Recognition of the flagellar protein FliT by a helical minibinder

The starting design is a 68-residue minibinder that lays its second and third helices against the flagellar protein FliT from Nitrincola. All structures and binding effects described here are predicted by computation, and none has been measured.

Target sequence: MKNLMQLTHELGQLTSAAVKCCEDEDWQSLELYQEQRAVVLQALKEQLEQAPLVERDTAEAFREVIEATRLADQRIEAEVRAKRQQLMEEHSELQKTDKARRAYTRFD

Starting binder sequence: SARERFERARAAYRSAEDEEDANAAFIAMLDILLELDPDEQEEAVGEILEDYLDDRDRDRDRDRDRDR

Here is the predicted structure of the unmutated complex.
């Protein structure tokens, strides 16, 4: 049976794993961890709706984990955006090279 | 009061136009959380989570609109 403290710790663990996936460029595993984080976040929301009292120790853990999670989200978003831009630039360069190659071959 | 300071930080977060201001306001909400009385902490935790989740949903909707 999971409580708010356990869910908060799970979110922190999954967040660390997601950051690691970005560092390793393991985008498939990143997607899996993002799905698990969404499940834990929804469970946190449901527990808060059912549990009227948040203990001081839980509030302290929540503050630390949510701050880390928000910072990690920004880092992950920036890295995914940078990777998308890199792939778009590589695709454009391949199209230019292919056009130049075809033009050159046509005159040989 | 601490609750009034929390409410001002949340308003600043919700109205922030750039990431630096939003981050500062969000961190302020988290810092003030620890100063609140227990019943106020319960409500504030829910509000922080709601704002965080709304922010994530807004980012996903924006990406979908762009790819439309």
């Amino acid at each position: 049976m999971k409580n708010l403290m356990q869910l908060t710790h799970e979110l922190g663990q999954l967040t660390s794993a997601a950051v690691k996936c970005c560092e390793d460029e393991d985008w498939q595993s990143l997607e899996l961890y993002q799905e698990q984080r969404a499940v834990v976040l929804q469970a946190l929301k449901e527990q808060l709706e059912q549990a009227p009292l948040v203990e001081r120790d839980t509030a302290e853990a929540f503050r630390e984990v949510i701050e880390a999670t928000r910072l990690a989200d920004q880092r992950i978003e920036a890295e995914v955006r940078a990777k998308r831009q890199q792939l778009m630039e590589e695709h454009s360069e391949l199209q230019k090279t292919d056009k130049a190659r075809r033009a050159y071959t046509r005159f040989d | 009061s601490a609750r009034e300071r929390f409410e001002r930080a949340r308003a600043a977060y919700r109205s922030a136009e750039d990431e630096e201001d939003a981050n500062a306001a969000f961190i302020a909400m988290l810092d003030i959380l620890l100063e609140l009385d227990p019943d106020e902490q319960e409500e504030a935790v829910g509000e922080i989570l709601e704002d965080y989740l709304d922010d994530r949903d807004r980012d996903r909707d924006r990406d979908r609109d762009r790819d439309r």

On the binder's second helix, Phe26, Leu30 and Leu34 cover the target from Glu60 to Arg70, and Asp31 forms a salt bridge with target Arg63. On the third, Val45, Ile48, Leu49 and Leu53 meet a hydrophobic surface that includes target Leu41, Leu44, Leu48 and Phe62. Flanking this patch, binder Glu42 rests on a target loop at Pro52 and Val54, and binder Tyr52 hydrogen-bonds to target Asp73.

Mutant 1. With binder leucine 53 changed to phenylalanine, predicted binding is diminished. The leucine lies against target Leu41 and Lys45, whereas the mutant cannot be placed on the target reliably. The ring may be too bulky for this site.

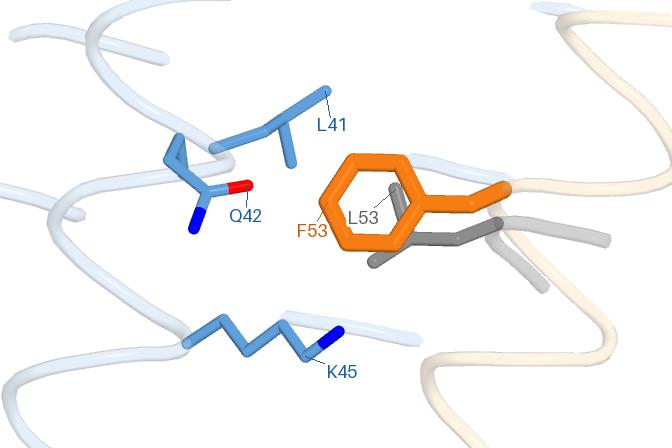
Leucine 53 to phenylalanine near target Leu41 and Lys45, with the old side chain gray, the new one orange and target residues blue. Each close-up shows one of several predicted models, with close polar atoms joined by dashes; the description keeps to bonds found in a majority of the models.

Mutant 2. For the binder carrying proline 38 to alanine, the modelled association is favored over the baseline, and the mutation is kept. The proline has no lasting contact, and the alanine only grazes target Leu53, while binder Tyr13 and Asp55 lose their polar links to target Arg70. These contacts do not explain the gain; alanine may simply suit the backbone of the third helix better.

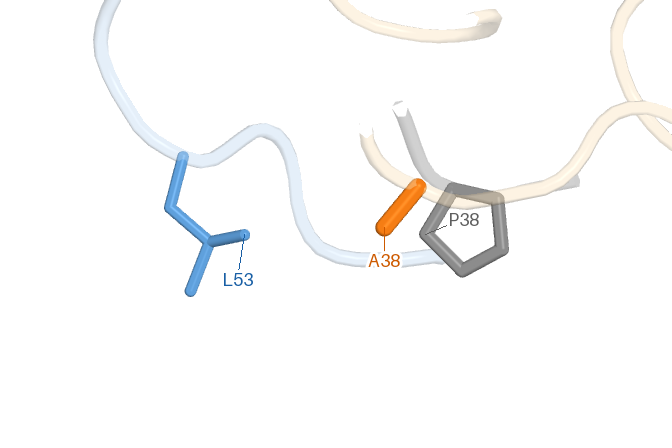
Proline 38 to alanine beside target Leu53.

Mutant 3. Computed affinity after changing glutamate 42 to lysine stands far above that of the baseline, and this mutant takes its place. The glutamate touches target Pro52, Leu53 and Val54 and hydrogen-bonds to the backbone of Leu53. The lysine keeps target Leu53 and Val54, reaches target Leu48 as binder Leu49 leaves it, and bonds to the backbone of target Ala51. Lysine plausibly fits because its methylene groups cover nonpolar side chains while its amino group donates to a carbonyl.

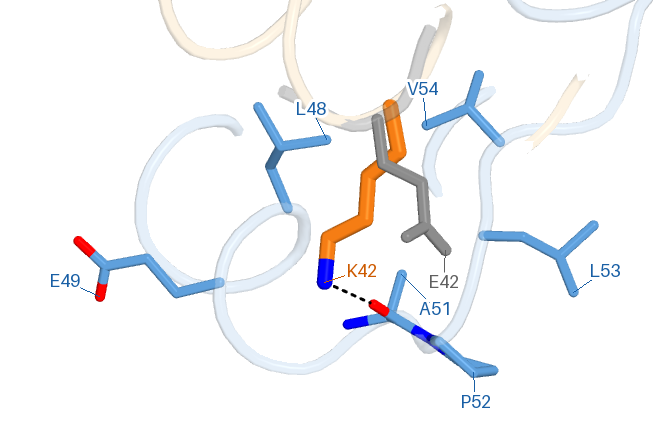
Glutamate 42 to lysine among target Leu48, Ala51, Leu53 and Val54.

Mutant 4. The predicted effect of leucine 30 to phenylalanine together with leucine 34 to isoleucine is to weaken binding greatly. In the baseline, Leu30 sits against target Arg63, Ile66 and Glu67, while Leu34 contacts target Glu60 and Arg63 and makes a backbone hydrogen bond to target Arg56. No dependable arrangement emerges for the mutant. Both replacements are hydrophobic, which suggests a problem of shape, but neither can be blamed individually.

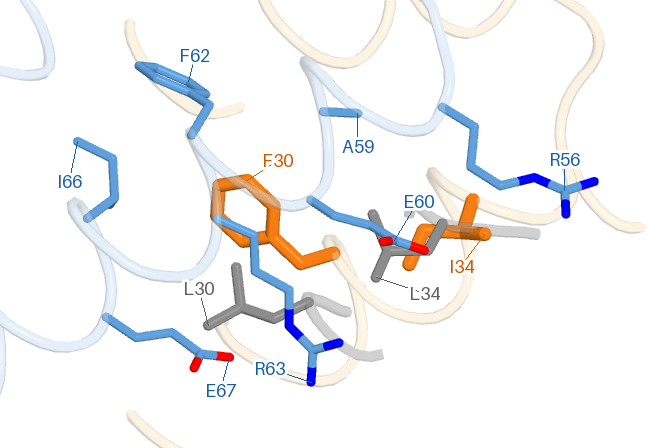
Leucine 30 to phenylalanine and leucine 34 to isoleucine, facing target Glu60, Arg63, Ile66 and Glu67.

Mutant 5. As modelled, tyrosine 52 to valine is a loss for binding. The tyrosine spans target Leu41, Ile66, Thr69 and Arg70 and hydrogen-bonds to Asp73; valine retains only Leu41. It is probably too short to fill the site, and new contacts elsewhere, including binder Tyr13 with target Arg70, do not compensate.

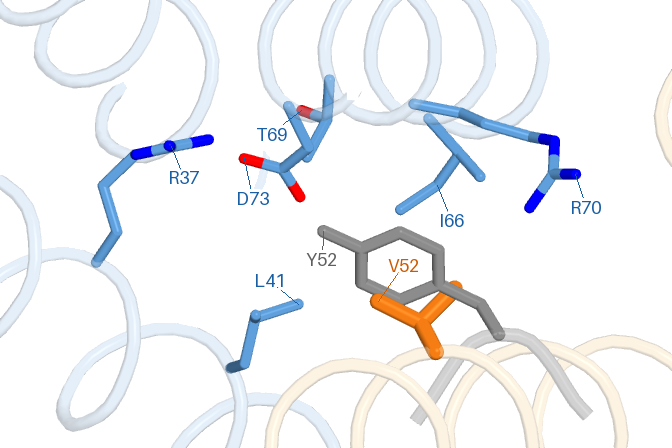
Tyrosine 52 to valine amid target Leu41, Ile66, Thr69, Arg70 and Asp73.

Mutant 6. In the presence of leucine 53 to phenylalanine, now on the baseline containing Ala38 and Lys42, predicted binding is sharply diminished. This time the ring settles on target Leu41 and Lys45, where the leucine touches only Leu41, but binder Leu49 loses its hold on Lys45. The larger side chain may gain its contact at a neighbor's expense.

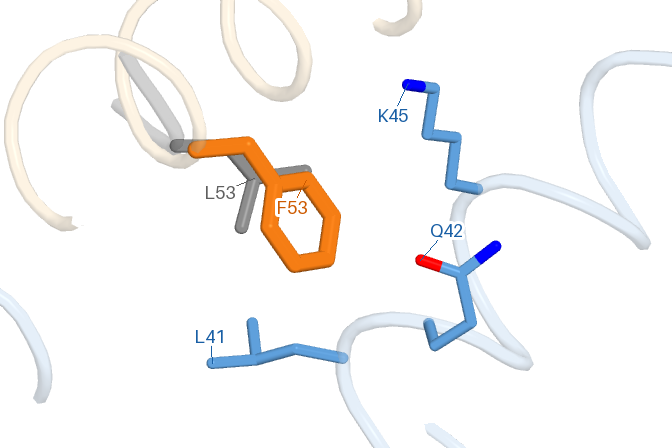
Leucine 53 to phenylalanine beside target Leu41, Gln42 and Lys45.

Mutant 7. For the binder carrying isoleucine 48 to lysine, the computed association is strongly disfavored relative to the baseline. The isoleucine rests on target Phe62. The lysine lies instead along target Lys45, Leu48 and Glu49, with the binder docked differently. The cost of burying a charge in the hydrophobic patch is a likely cause.

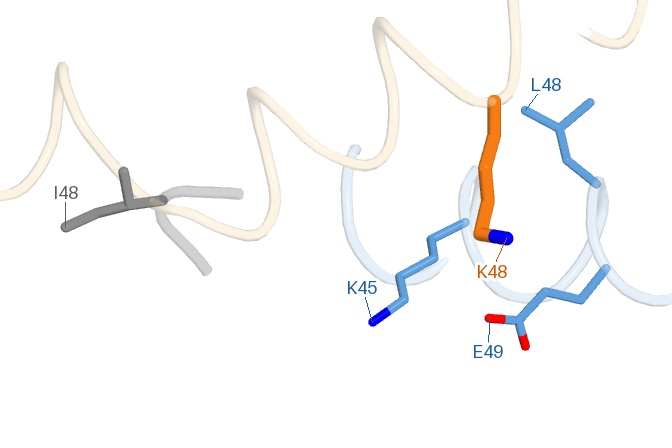
Isoleucine 48 to lysine near target Lys45, Leu48 and Glu49, with the old binder superimposed on the new pose.

Mutant 8. Predicted affinity after lysine 42 to isoleucine and arginine 56 to glutamine falls far below that of the baseline. Ile42 stays on the target loop but lacks the bond to Ala51 and the contact with Leu48. Binder Arg56, although near target Arg37, leans on target Leu41 and forms a salt bridge with Asp73; glutamine hardly reaches any of the three. Two polar anchors disappear together, so their shares of the loss cannot be separated.

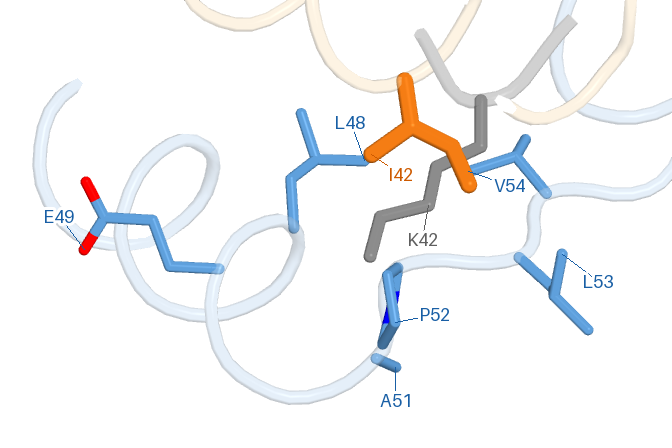
Lysine 42 to isoleucine at target Ala51, Pro52, Leu53 and Val54.

Mutant 9. What isoleucine 48 to leucine and aspartate 59 to asparagine do to modelled binding is weaken it severely. The new leucine gives up target Phe62 and merely brushes Ile66, and binder Leu34 and Lys42 lose their hydrogen bonds. Asparagine removes a negative charge near target Glu77 but scarcely touches that residue. Disturbed packing may outweigh any electrostatic relief, though neither mutation is tested alone.

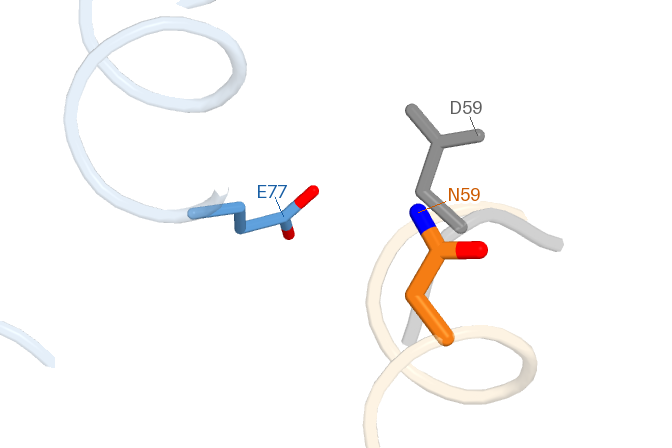
Aspartate 59 to asparagine opposite target Glu77.

Mutant 10. By prediction, aspartate 59 to glutamate is a large loss for binding. Either acid puts a negative charge close to target Glu77, and the longer one may aggravate the repulsion. Packing shifts elsewhere, with binder Tyr52 leaving target Ile66, but the contacts do not account for so large an effect.

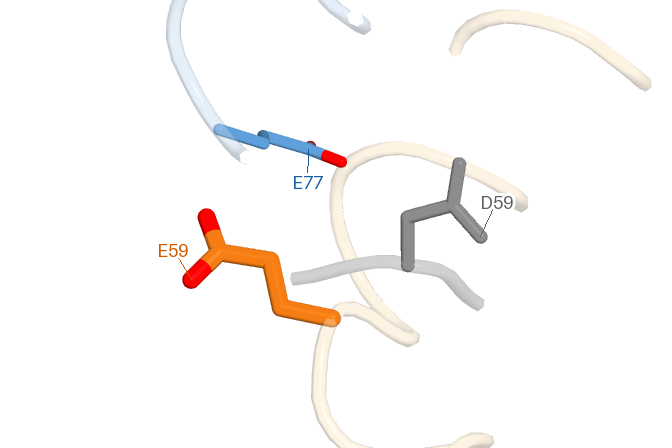
Aspartate 59 to glutamate opposite target Glu77.

Mutant 11. With lysine 42 changed to methionine, binding appears diminished in the model. Methionine lies against target Ala51, Pro52 and Val54, but cannot donate the hydrogen bond that lysine makes to the Ala51 backbone. Since both side chains are long and flexible, the comparison suggests that the charged tip contributes something that packing does not replace.

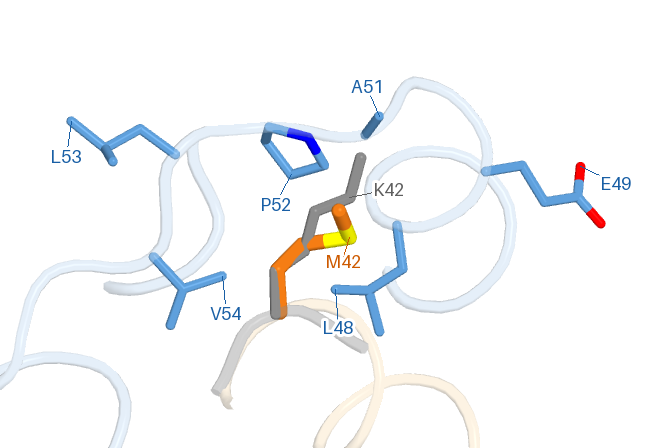
Lysine 42 to methionine among target Leu48, Ala51, Pro52 and Val54.

Mutant 12. For the binder carrying leucine 30 to phenylalanine and aspartate 31 to serine, the predicted association is heavily disfavored. The original residues both engage target Arg63, one by packing and the other by a salt bridge, and the mutant finds no well-defined position on the target. Phe30 is common to this mutant and mutant 4, which makes it a suspect without isolating it.

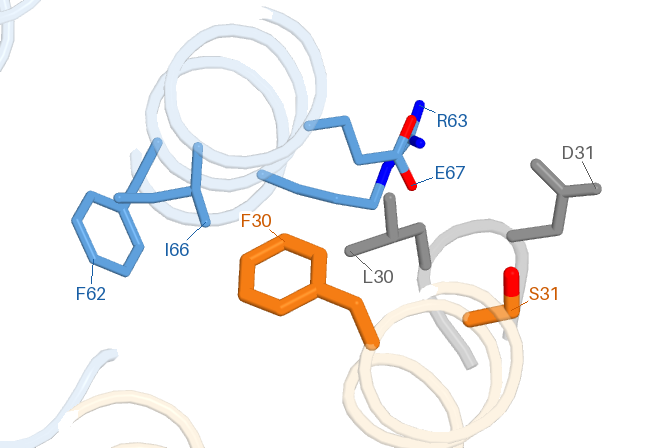
Leucine 30 to phenylalanine and aspartate 31 to serine near target Arg63, Ile66 and Glu67.

Mutant 13. Expected affinity after alanine 38 to isoleucine stands far below that of the baseline. The alanine has no persistent target contact to lose, yet the mutant's placement becomes uncertain. With alanine preferred over both proline and isoleucine, this position seems to need a small residue that readily forms a helix.

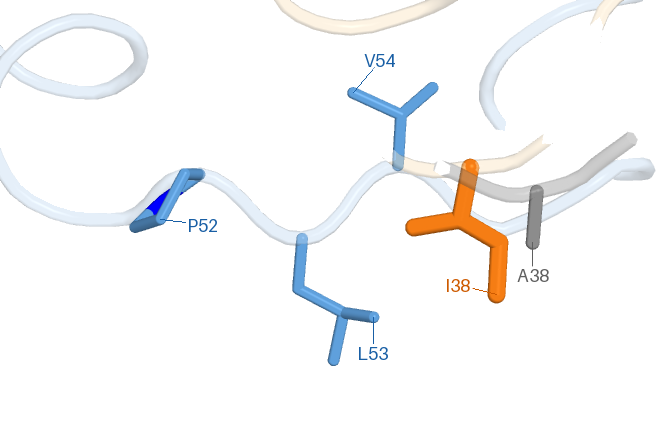
Alanine 38 to isoleucine beside target Pro52, Leu53 and Val54.

Mutant 14. The computed effect of leucine 49 to methionine is to weaken binding greatly. Both side chains touch target Lys45 and Phe62, but methionine exchanges target Leu44 for Leu48, and binder Lys42 loses its bond to Ala51. The branched leucine may seat the helix in a way that the more flexible chain does not.

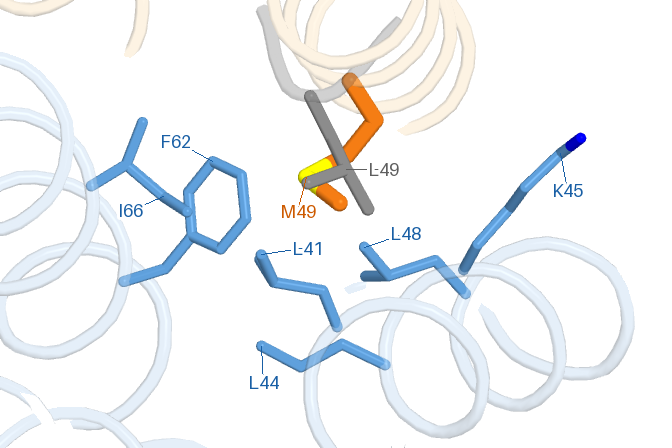
Leucine 49 to methionine among target Leu44, Lys45, Leu48 and Phe62.

Mutant 15. As modelled, aspartate 31 to phenylalanine makes little difference to binding, and the baseline is retained. The salt bridge with target Arg63 gives way to packing against the same residue, while binder Leu30 and Tyr52 lose contact with target Ile66. Aromatic rings can associate well with arginine, so one interaction may roughly replace the other.

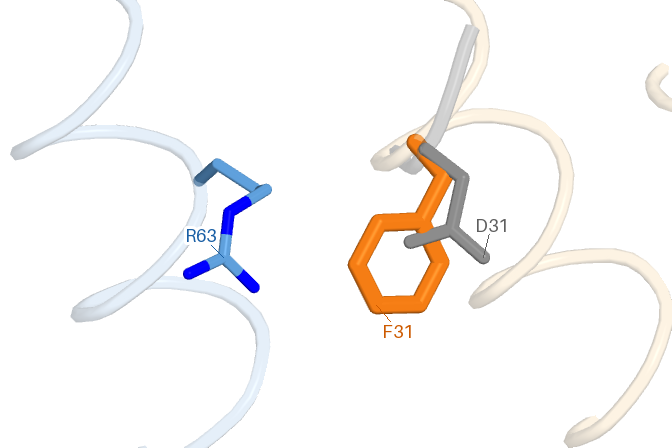
Aspartate 31 to phenylalanine against target Arg63.

Mutant 16. In the presence of tyrosine 52 to arginine, predicted binding is much diminished. Arginine keeps contact with target Arg70 and forms a salt bridge with Asp73, but abandons Leu41, Ile66 and Thr69 and approaches the like charge of target Arg37. Taken with the valine mutant, this implies that the site needs broad nonpolar coverage along with a polar tip.

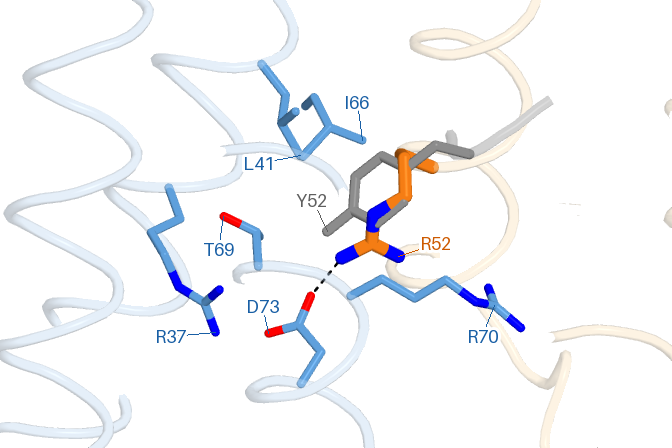
Tyrosine 52 to arginine amid target Arg37, Leu41, Arg70 and Asp73.

Mutant 17. For the binder carrying valine 45 to isoleucine and aspartate 59 to arginine, the computed association is favored over the baseline, and both mutations are kept. Ile45 preserves the valine's contacts with target Leu48 and Phe62 and adds Val54 and Ala59. Binder Arg59 replaces a repulsion with salt bridges to target Asp73 and Glu77, although binder Arg66 now lies near target Arg81. Fuller packing and better charge pairing are both plausible contributors, and the double mutant does not distinguish them.

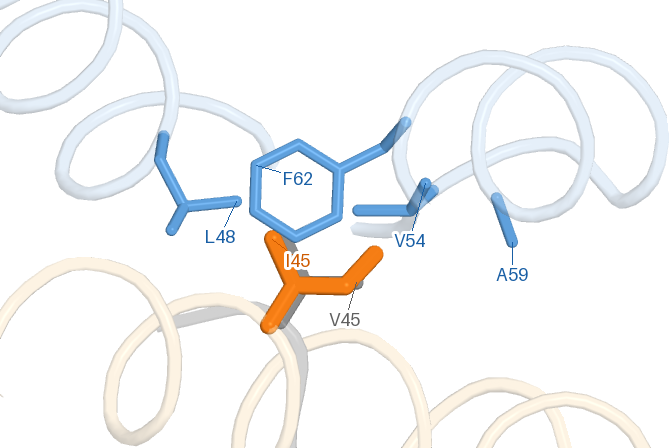
Valine 45 to isoleucine among target Leu48, Val54, Ala59 and Phe62.

The best design is mutant 17, which combines Ala38, Lys42, Ile45 and Arg59. It is predicted to bind far better than the starting design, through a confidently modelled interface.

Final binder sequence: SARERFERARAAYRSAEDEEDANAAFIAMLDILLELDADEQKEAIGEILEDYLDDRDRRRDRDRDRDR

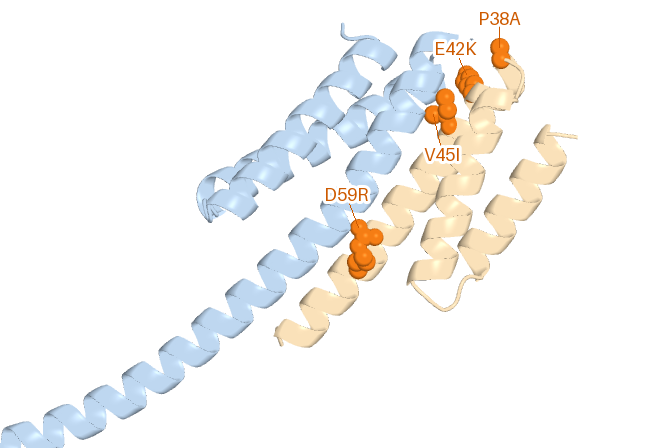
The final complex, with the target pale blue, the binder pale orange and the side chains that differ from the start as orange spheres.

The predictions favor a closely fitted aliphatic core, with binder Ile45, Ile48, Leu49 and Leu53 covering the target surface around Leu41, Leu48 and Phe62. Alongside it, binder Phe26, Leu30 and Leu34 cover the helix bearing target Arg63 and Ile66. The preferred side chains at the edges of the core combine packing with a polar bond: lysine at binder position 42 for the target's loop backbone, and tyrosine at 52 for target Asp73. Binder position 38 does best with alanine, and position 31 accepts aspartate or phenylalanine. Arginines at binder positions 56 and 59 complement target Asp73 and Glu77, although their support, like that for Ile45, comes from paired mutations.

The predictions disfavor a charge at binder position 48, phenylalanine at 53 and probably at 30, a purely nonpolar residue at 42, and glutamate at 59. Even a conservative exchange within the core, such as methionine at 49, can carry a large predicted cost.